Engineer: How does a binder grip a surface where hydrophobic side chains lie among acids and bases? It has to cover the greasy parts without stranding a charge away from water. That is the problem at this site on a 4-vinyl reductase 4VR domain-containing protein from unclassified Candidatus Altiarchaeales, and the binder is a nanobody.

The target sequence, possibly one domain of the protein, is: MESIQLEREEILEIKKLINSILGKSARGLFYSIGQIIGRNIAKKAMNKNREKYFNKAGDIILKRNIAEFISFEGDVITTKNCVEVLDEKKIASDANKCHIMRGLIVALYEVYQNKKRYCEELECQSLGAERCVFKIEKEAF

The starting nanobody is: QVQLVESGGGLVQAGGSLRLSCAASGFTIKNLDVAWYRQAPGKEREWVAAIYFSGDVTKYADSVKGRFTISRDNAKNTVYLQMNSLKPEDTAVYYCYVFTRRDYWGQGTQVTVSA

Analyst: The site spans helices, strands and nearby loops. Every structure and every effect on binding here is computed by a predictive model, not measured. Numbering runs sequentially along each chain, with no antibody scheme.

Engineer: Call the best design so far the parent. What does Asn31Gly in CDR1 do to it?

Analyst: It is predicted to be tolerated, and the parent stays. Asn31 hydrogen-bonds to and rests against the target's helical Glu51 and Asn55, while glycine only grazes Asn55. Binder Val57 also loses touch with target Lys63. These contacts seem to contribute little.

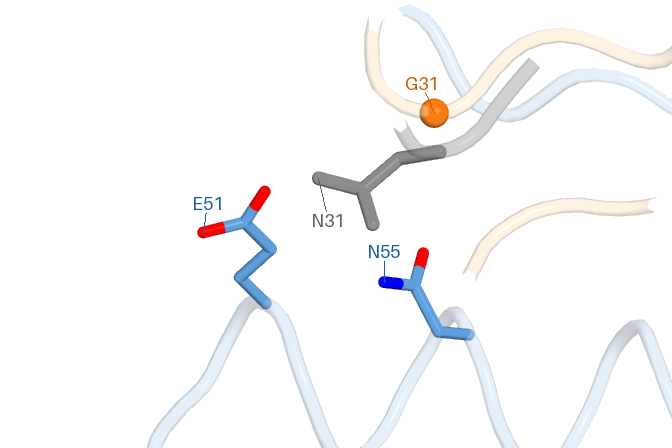
Asn31Gly beside target Glu51 and Asn55, with the old side chain gray, the new one orange and target residues blue. Throughout, dashed lines are the polar contacts of just the one model drawn; some don't hold up in repeat predictions, and the text doesn't count them.

Engineer: And Tyr52Arg in CDR2?

Analyst: Computed binding goes down, so it is dropped. Tyr52 lies against target Leu62, whereas the arginine mutant cannot be placed reliably. A charge may be a poor replacement for a ring beside that hydrophobic side chain.

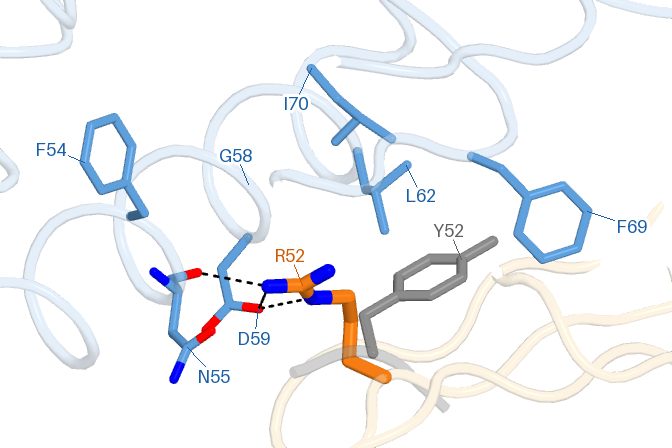
Tyr52Arg with target residues including Asp59, Leu62 and Phe69.

Engineer: What about Asp33Ala in CDR1?

Analyst: The modelled interface improves, and this mutant becomes the parent. Alanine keeps the contact with target Phe69 but gives up a hydrogen bond to the backbone of target Ile70. Stripping water from a carboxylate beside an aromatic ring probably costs more than that bond returns.

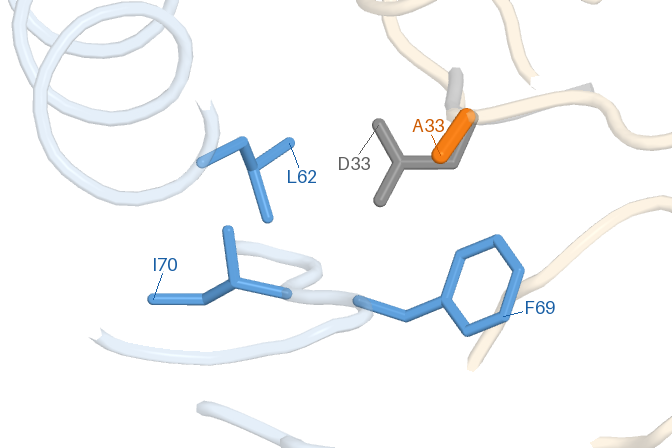
Asp33Ala near target Leu62, Phe69 and Ile70.

Engineer: How does Tyr52Phe/Asp56Met/Phe99Leu, spanning CDR2 and CDR3, fare?

Analyst: It is predicted to diminish binding and is set aside. Phe52 adds target Asp59 and Lys63 to its Leu62 contact, position 56 has no stable partner either way, and Leu99 loses target Ser71. Binder Asp103 gains a salt bridge to target Lys80, but hydrogen bonds from binder Lys59 and Thr100 to target Leu62 and Arg131, respectively, disappear. No single mutation can be blamed.

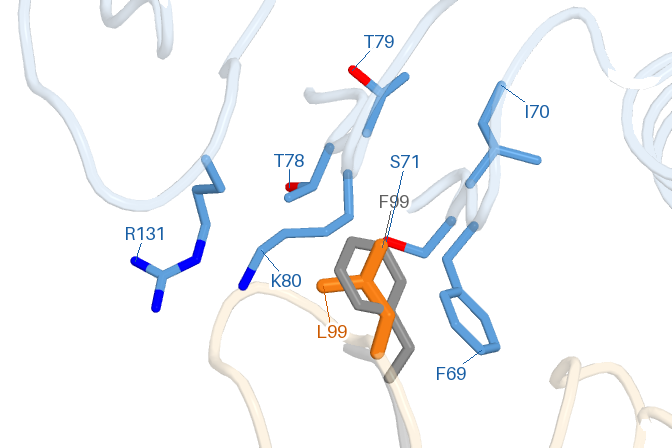
Phe99Leu among target Phe69, Ser71, Thr78 and Lys80.

Engineer: And Ser54Tyr/Arg101Gln/Asp103Thr, in the same loops?

Analyst: The modelled interface deteriorates sharply, so the parent stands. There, Ser54 hydrogen-bonds to target Asp59, while Arg101 and Asp103 form salt bridges with target Glu73 and Arg131. The mutant has no dependable bound arrangement. Losing several polar partners at once could explain that, as could the bulk of tyrosine.

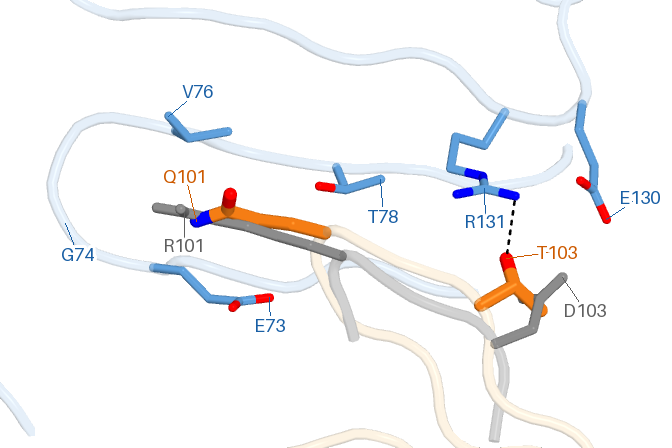
Arg101Gln/Asp103Thr near target Glu73, Val76, Glu130 and Arg131.

Engineer: What happens with Phe99Tyr?

Analyst: It is predicted to be severely damaging and is discarded. Phe99 sits on the target's strands, against Phe69, Ile70, Ser71, Thr78, Thr79 and Lys80. With tyrosine, the nanobody's placement becomes uncertain. The added hydroxyl may find neither room nor a bonding partner.

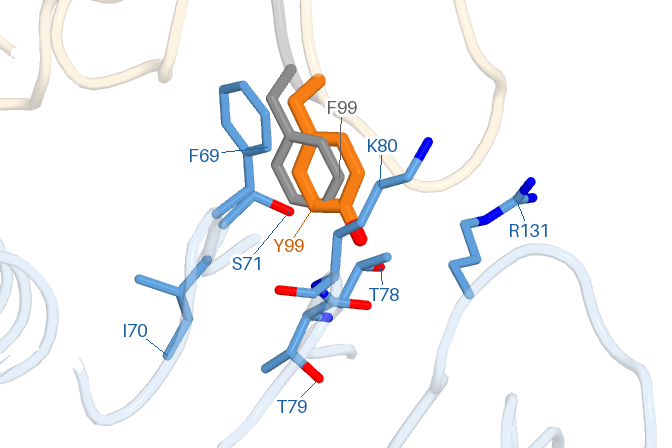
Phe99Tyr with target Phe69, Ile70, Thr78 and Lys80.

Engineer: Does Arg101Lys in CDR3 change anything?

Analyst: Computed binding holds level, and arginine stays. Lysine loses the salt bridge and a hydrogen bond to target Glu73. It still touches target Glu73 and Val76, and its backbone still bonds to Glu73 and Arg131, so the salt bridge looks dispensable.

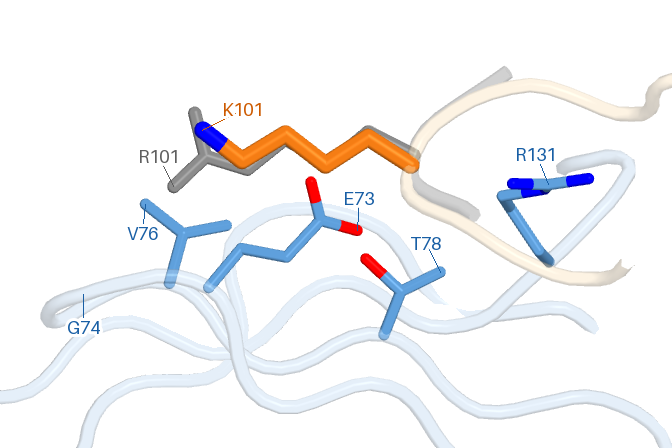
Arg101Lys beside target Glu73, Val76 and Arg131.

Engineer: What about Leu32Tyr in CDR1?

Analyst: It is predicted to boost binding and is carried forward. Leucine makes no lasting contact, whereas tyrosine lies against target Ser71 and Glu73 and hydrogen-bonds to the latter. A long, rigid side chain with a polar tip seems to suit this polar stretch of strand.

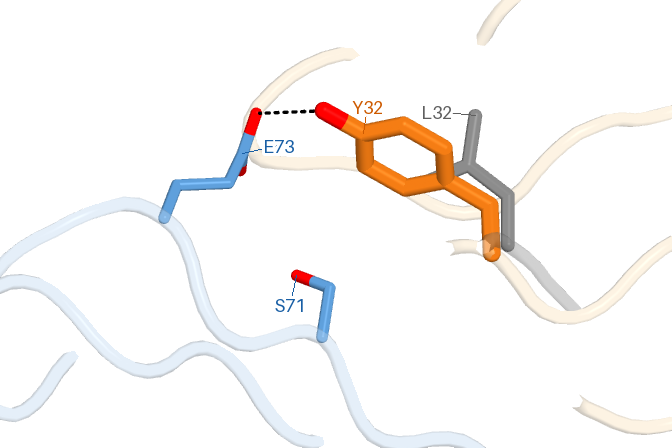
Leu32Tyr beside target Ser71 and Glu73.

Engineer: And Phe99Leu alone, on this parent?

Analyst: Computed binding goes up, so Leu99 is kept. It releases target Ile70 and Ser71 but holds Phe69, Thr78, Thr79 and Lys80. The backbone of binder Thr100 switches from target Arg131 to Ser71, binder Arg101 loses its own backbone bonds, and binder Asp103 pairs with target Lys80. The smaller side chain may let CDR3 settle differently. The earlier triple mutant had other mutations and another parent, so it is a poor guide to this one.

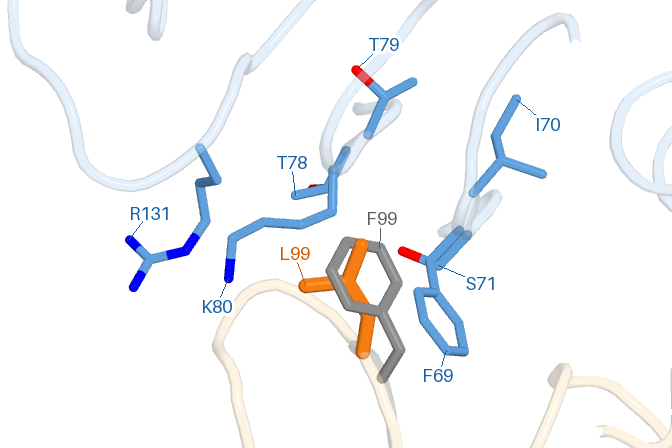
Phe99Leu with target Phe69, Ser71, Thr79 and Lys80.

Engineer: How does Arg101Lys behave in this background?

Analyst: It is predicted to be neutral again, leaving the parent unchanged. The salt bridge and hydrogen bond to target Glu73 go, while packing against Glu73 and Val76 remains. Either long basic side chain appears adequate.

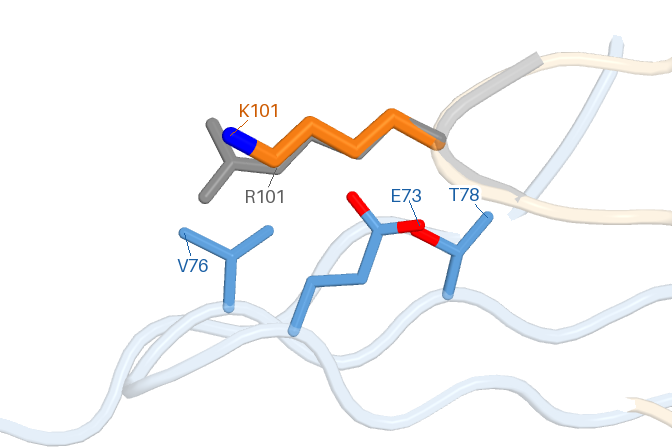
Arg101Lys near target Glu73, Val76 and Thr78.

Engineer: What does Tyr32Met do?

Analyst: Computed binding goes down steeply, and tyrosine stays. Methionine only brushes target Glu73, losing the hydrogen bond and the Ser71 contact. New contacts from binder Leu99 to target Ile70 and binder Arg101 to target Arg131 do not compensate. As with leucine, a hydrophobic chain seems no substitute for the ring and its hydroxyl.

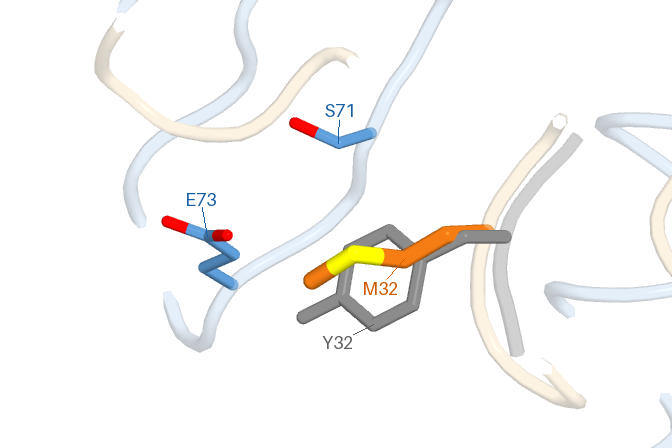
Tyr32Met next to target Ser71 and Glu73.

Engineer: And Thr100Glu in CDR3?

Analyst: That is predicted to be damaging and is not kept. The backbone bond to target Ser71 survives, but glutamate presses against target Glu73, where the two acids probably repel. Target Arg131 also loses its salt bridge with binder Asp103, though it gains a bond to the backbone of binder Arg101.

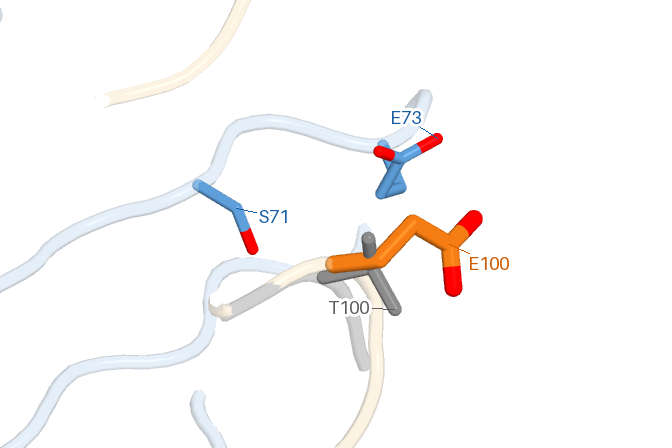
Thr100Glu alongside target Ser71 and Glu73.

Engineer: What about Ala35Tyr/Ser54Arg/Lys59Leu, across CDR1 and CDR2?

Analyst: It is predicted to diminish binding greatly, so none of these is adopted. In the parent, Ala35 touches target Phe69, Ser54 hydrogen-bonds to target Asp59, and Lys59 bonds to target Asn65 and the Leu62 backbone. The mutant yields no trustworthy complex, so crowding and lost hydrogen bonds are only guesses.

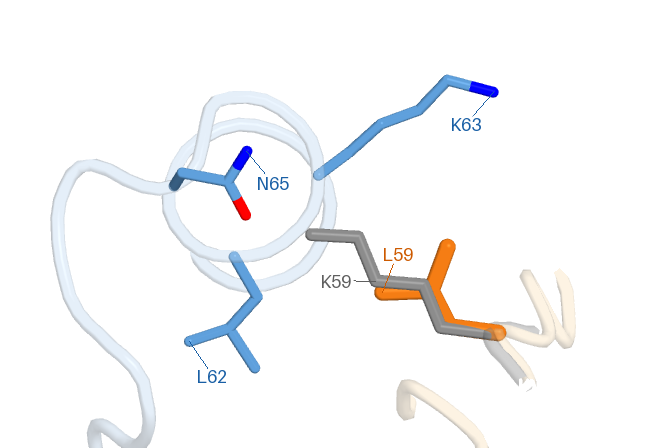
Lys59Leu, with the mutant laid onto the parent's pose, near target Leu62, Lys63 and Asn65.

Engineer: How does Asp103Lys in CDR3 come out?

Analyst: The modelled interface deteriorates, and aspartate remains. Despite nearby target Glu130, Asp103 forms salt bridges with target Lys80 and Arg131. Lysine forfeits both and brings a positive charge near Lys80, the likely cause. CDR3's backbone bonds also rearrange, and binder Ala33 leaves target Phe69.

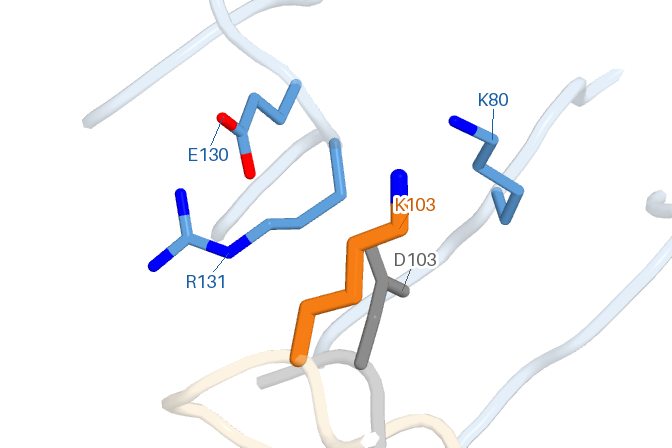
Asp103Lys among target Lys80, Glu130 and Arg131.

Engineer: And Tyr52Phe/Phe53Leu/Arg102Asp, in CDR2 and CDR3?

Analyst: The combination is predicted to be advantageous and becomes the parent. Phe52 reaches target Asp59 and Lys63 as well as Leu62. Leu53 stays on the helix, trading packing against target Asp59 and Ile70 for Phe72. Arg102 sits near the like-charged target Arg131, whereas Asp102 forms a salt bridge with it, taking over from binder Asp103. Both packing and charge matching may help, but their shares cannot be separated.

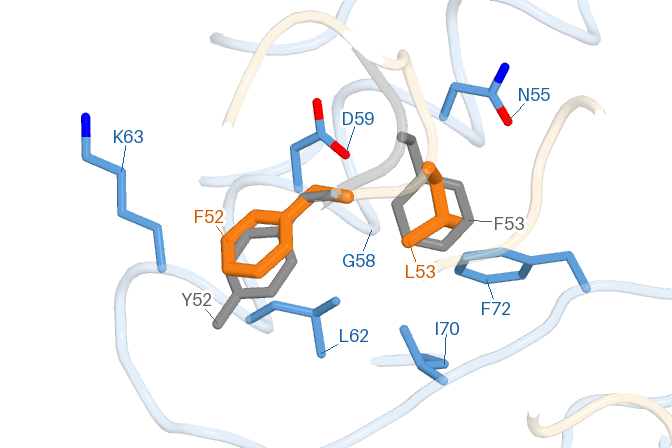
Tyr52Phe/Phe53Leu with target Asn55, Asp59, Leu62, Lys63 and Phe72.

Engineer: What happens with Leu99Gly?

Analyst: The modelled interface deteriorates badly, so leucine is retained. Packing against target Phe69, Thr78, Thr79 and Lys80 gives way to a faint touch on Ser71. Binder Thr100 loses its backbone bonds, and target Arg131 switches from binder Asp102 back to Asp103. Glycine probably leaves a hollow and loosens the loop.

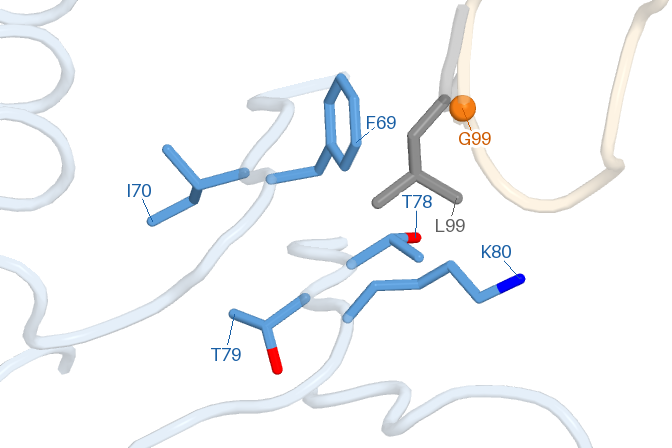
Leu99Gly near target Phe69, Thr78, Thr79 and Lys80.

Engineer: And Asn31Ser in CDR1?

Analyst: Computed binding is about the same, and asparagine stays. Serine keeps hydrogen bonds to target Glu51 and Asn55 without the packing. Together with the glycine result, this suggests a permissive position.

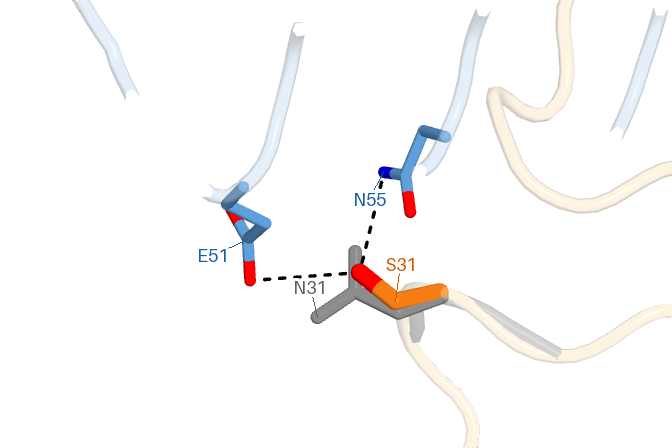
Asn31Ser beside target Glu51 and Asn55.

Engineer: What about Asp102Trp?

Analyst: It is predicted to be tolerated, without displacing the parent. Tryptophan lies against target Arg131 in place of the salt bridge, and binder Asp103 pairs with that arginine again. An acid at 102 therefore seems optional, perhaps because its neighbour can step in.

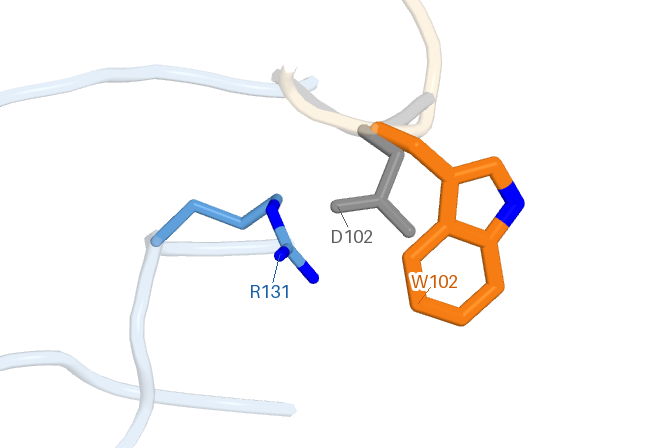
Asp102Trp next to target Arg131.

Engineer: Which design is best overall?

Analyst: The one carrying Leu32Tyr/Asp33Ala/Tyr52Phe/Phe53Leu/Phe99Leu/Arg102Asp. Its predicted binding is far better than the starting nanobody's, and its interface is modelled with confidence.

Its sequence is: QVQLVESGGGLVQAGGSLRLSCAASGFTIKNYAVAWYRQAPGKEREWVAAIFLSGDVTKYADSVKGRFTISRDNAKNTVYLQMNSLKPEDTAVYYCYVLTRDDYWGQGTQVTVSA

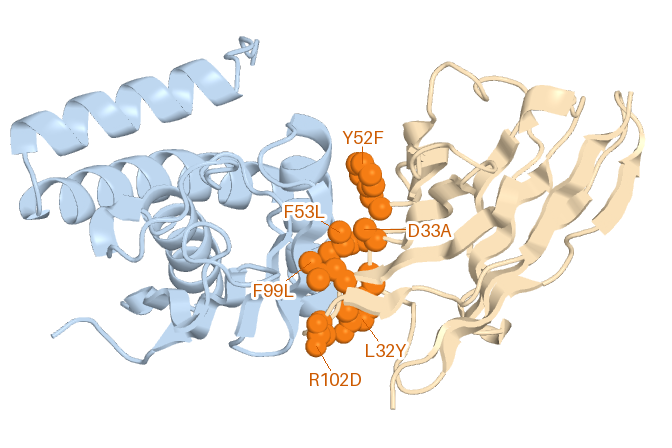
The whole final complex, with the target pale blue, the binder pale orange and side chains that differ from the start as orange spheres.

Engineer: So what does this target want from a binder?

Analyst: The predictions favor compact hydrophobic side chains around target Phe69, with alanine at binder position 33 and leucine at 99. They favor tyrosine at 32 to reach target Ser71 and Glu73, and an acid at 103 facing target Lys80. Binder Phe52 and Leu53 cover the helix around target Leu62, and binder Asp102 meets target Arg131, though these are favored only as a group. There is latitude at binder positions 31 and 102, and 101 accepts either arginine or lysine.

On the binder, the predictions argue against aspartate at 33, arginine at 52, methionine at 32, and tyrosine or glycine at 99. They also disfavor putting like charges together, as with glutamate at 100 beside target Glu73 or lysine at 103 beside target Lys80.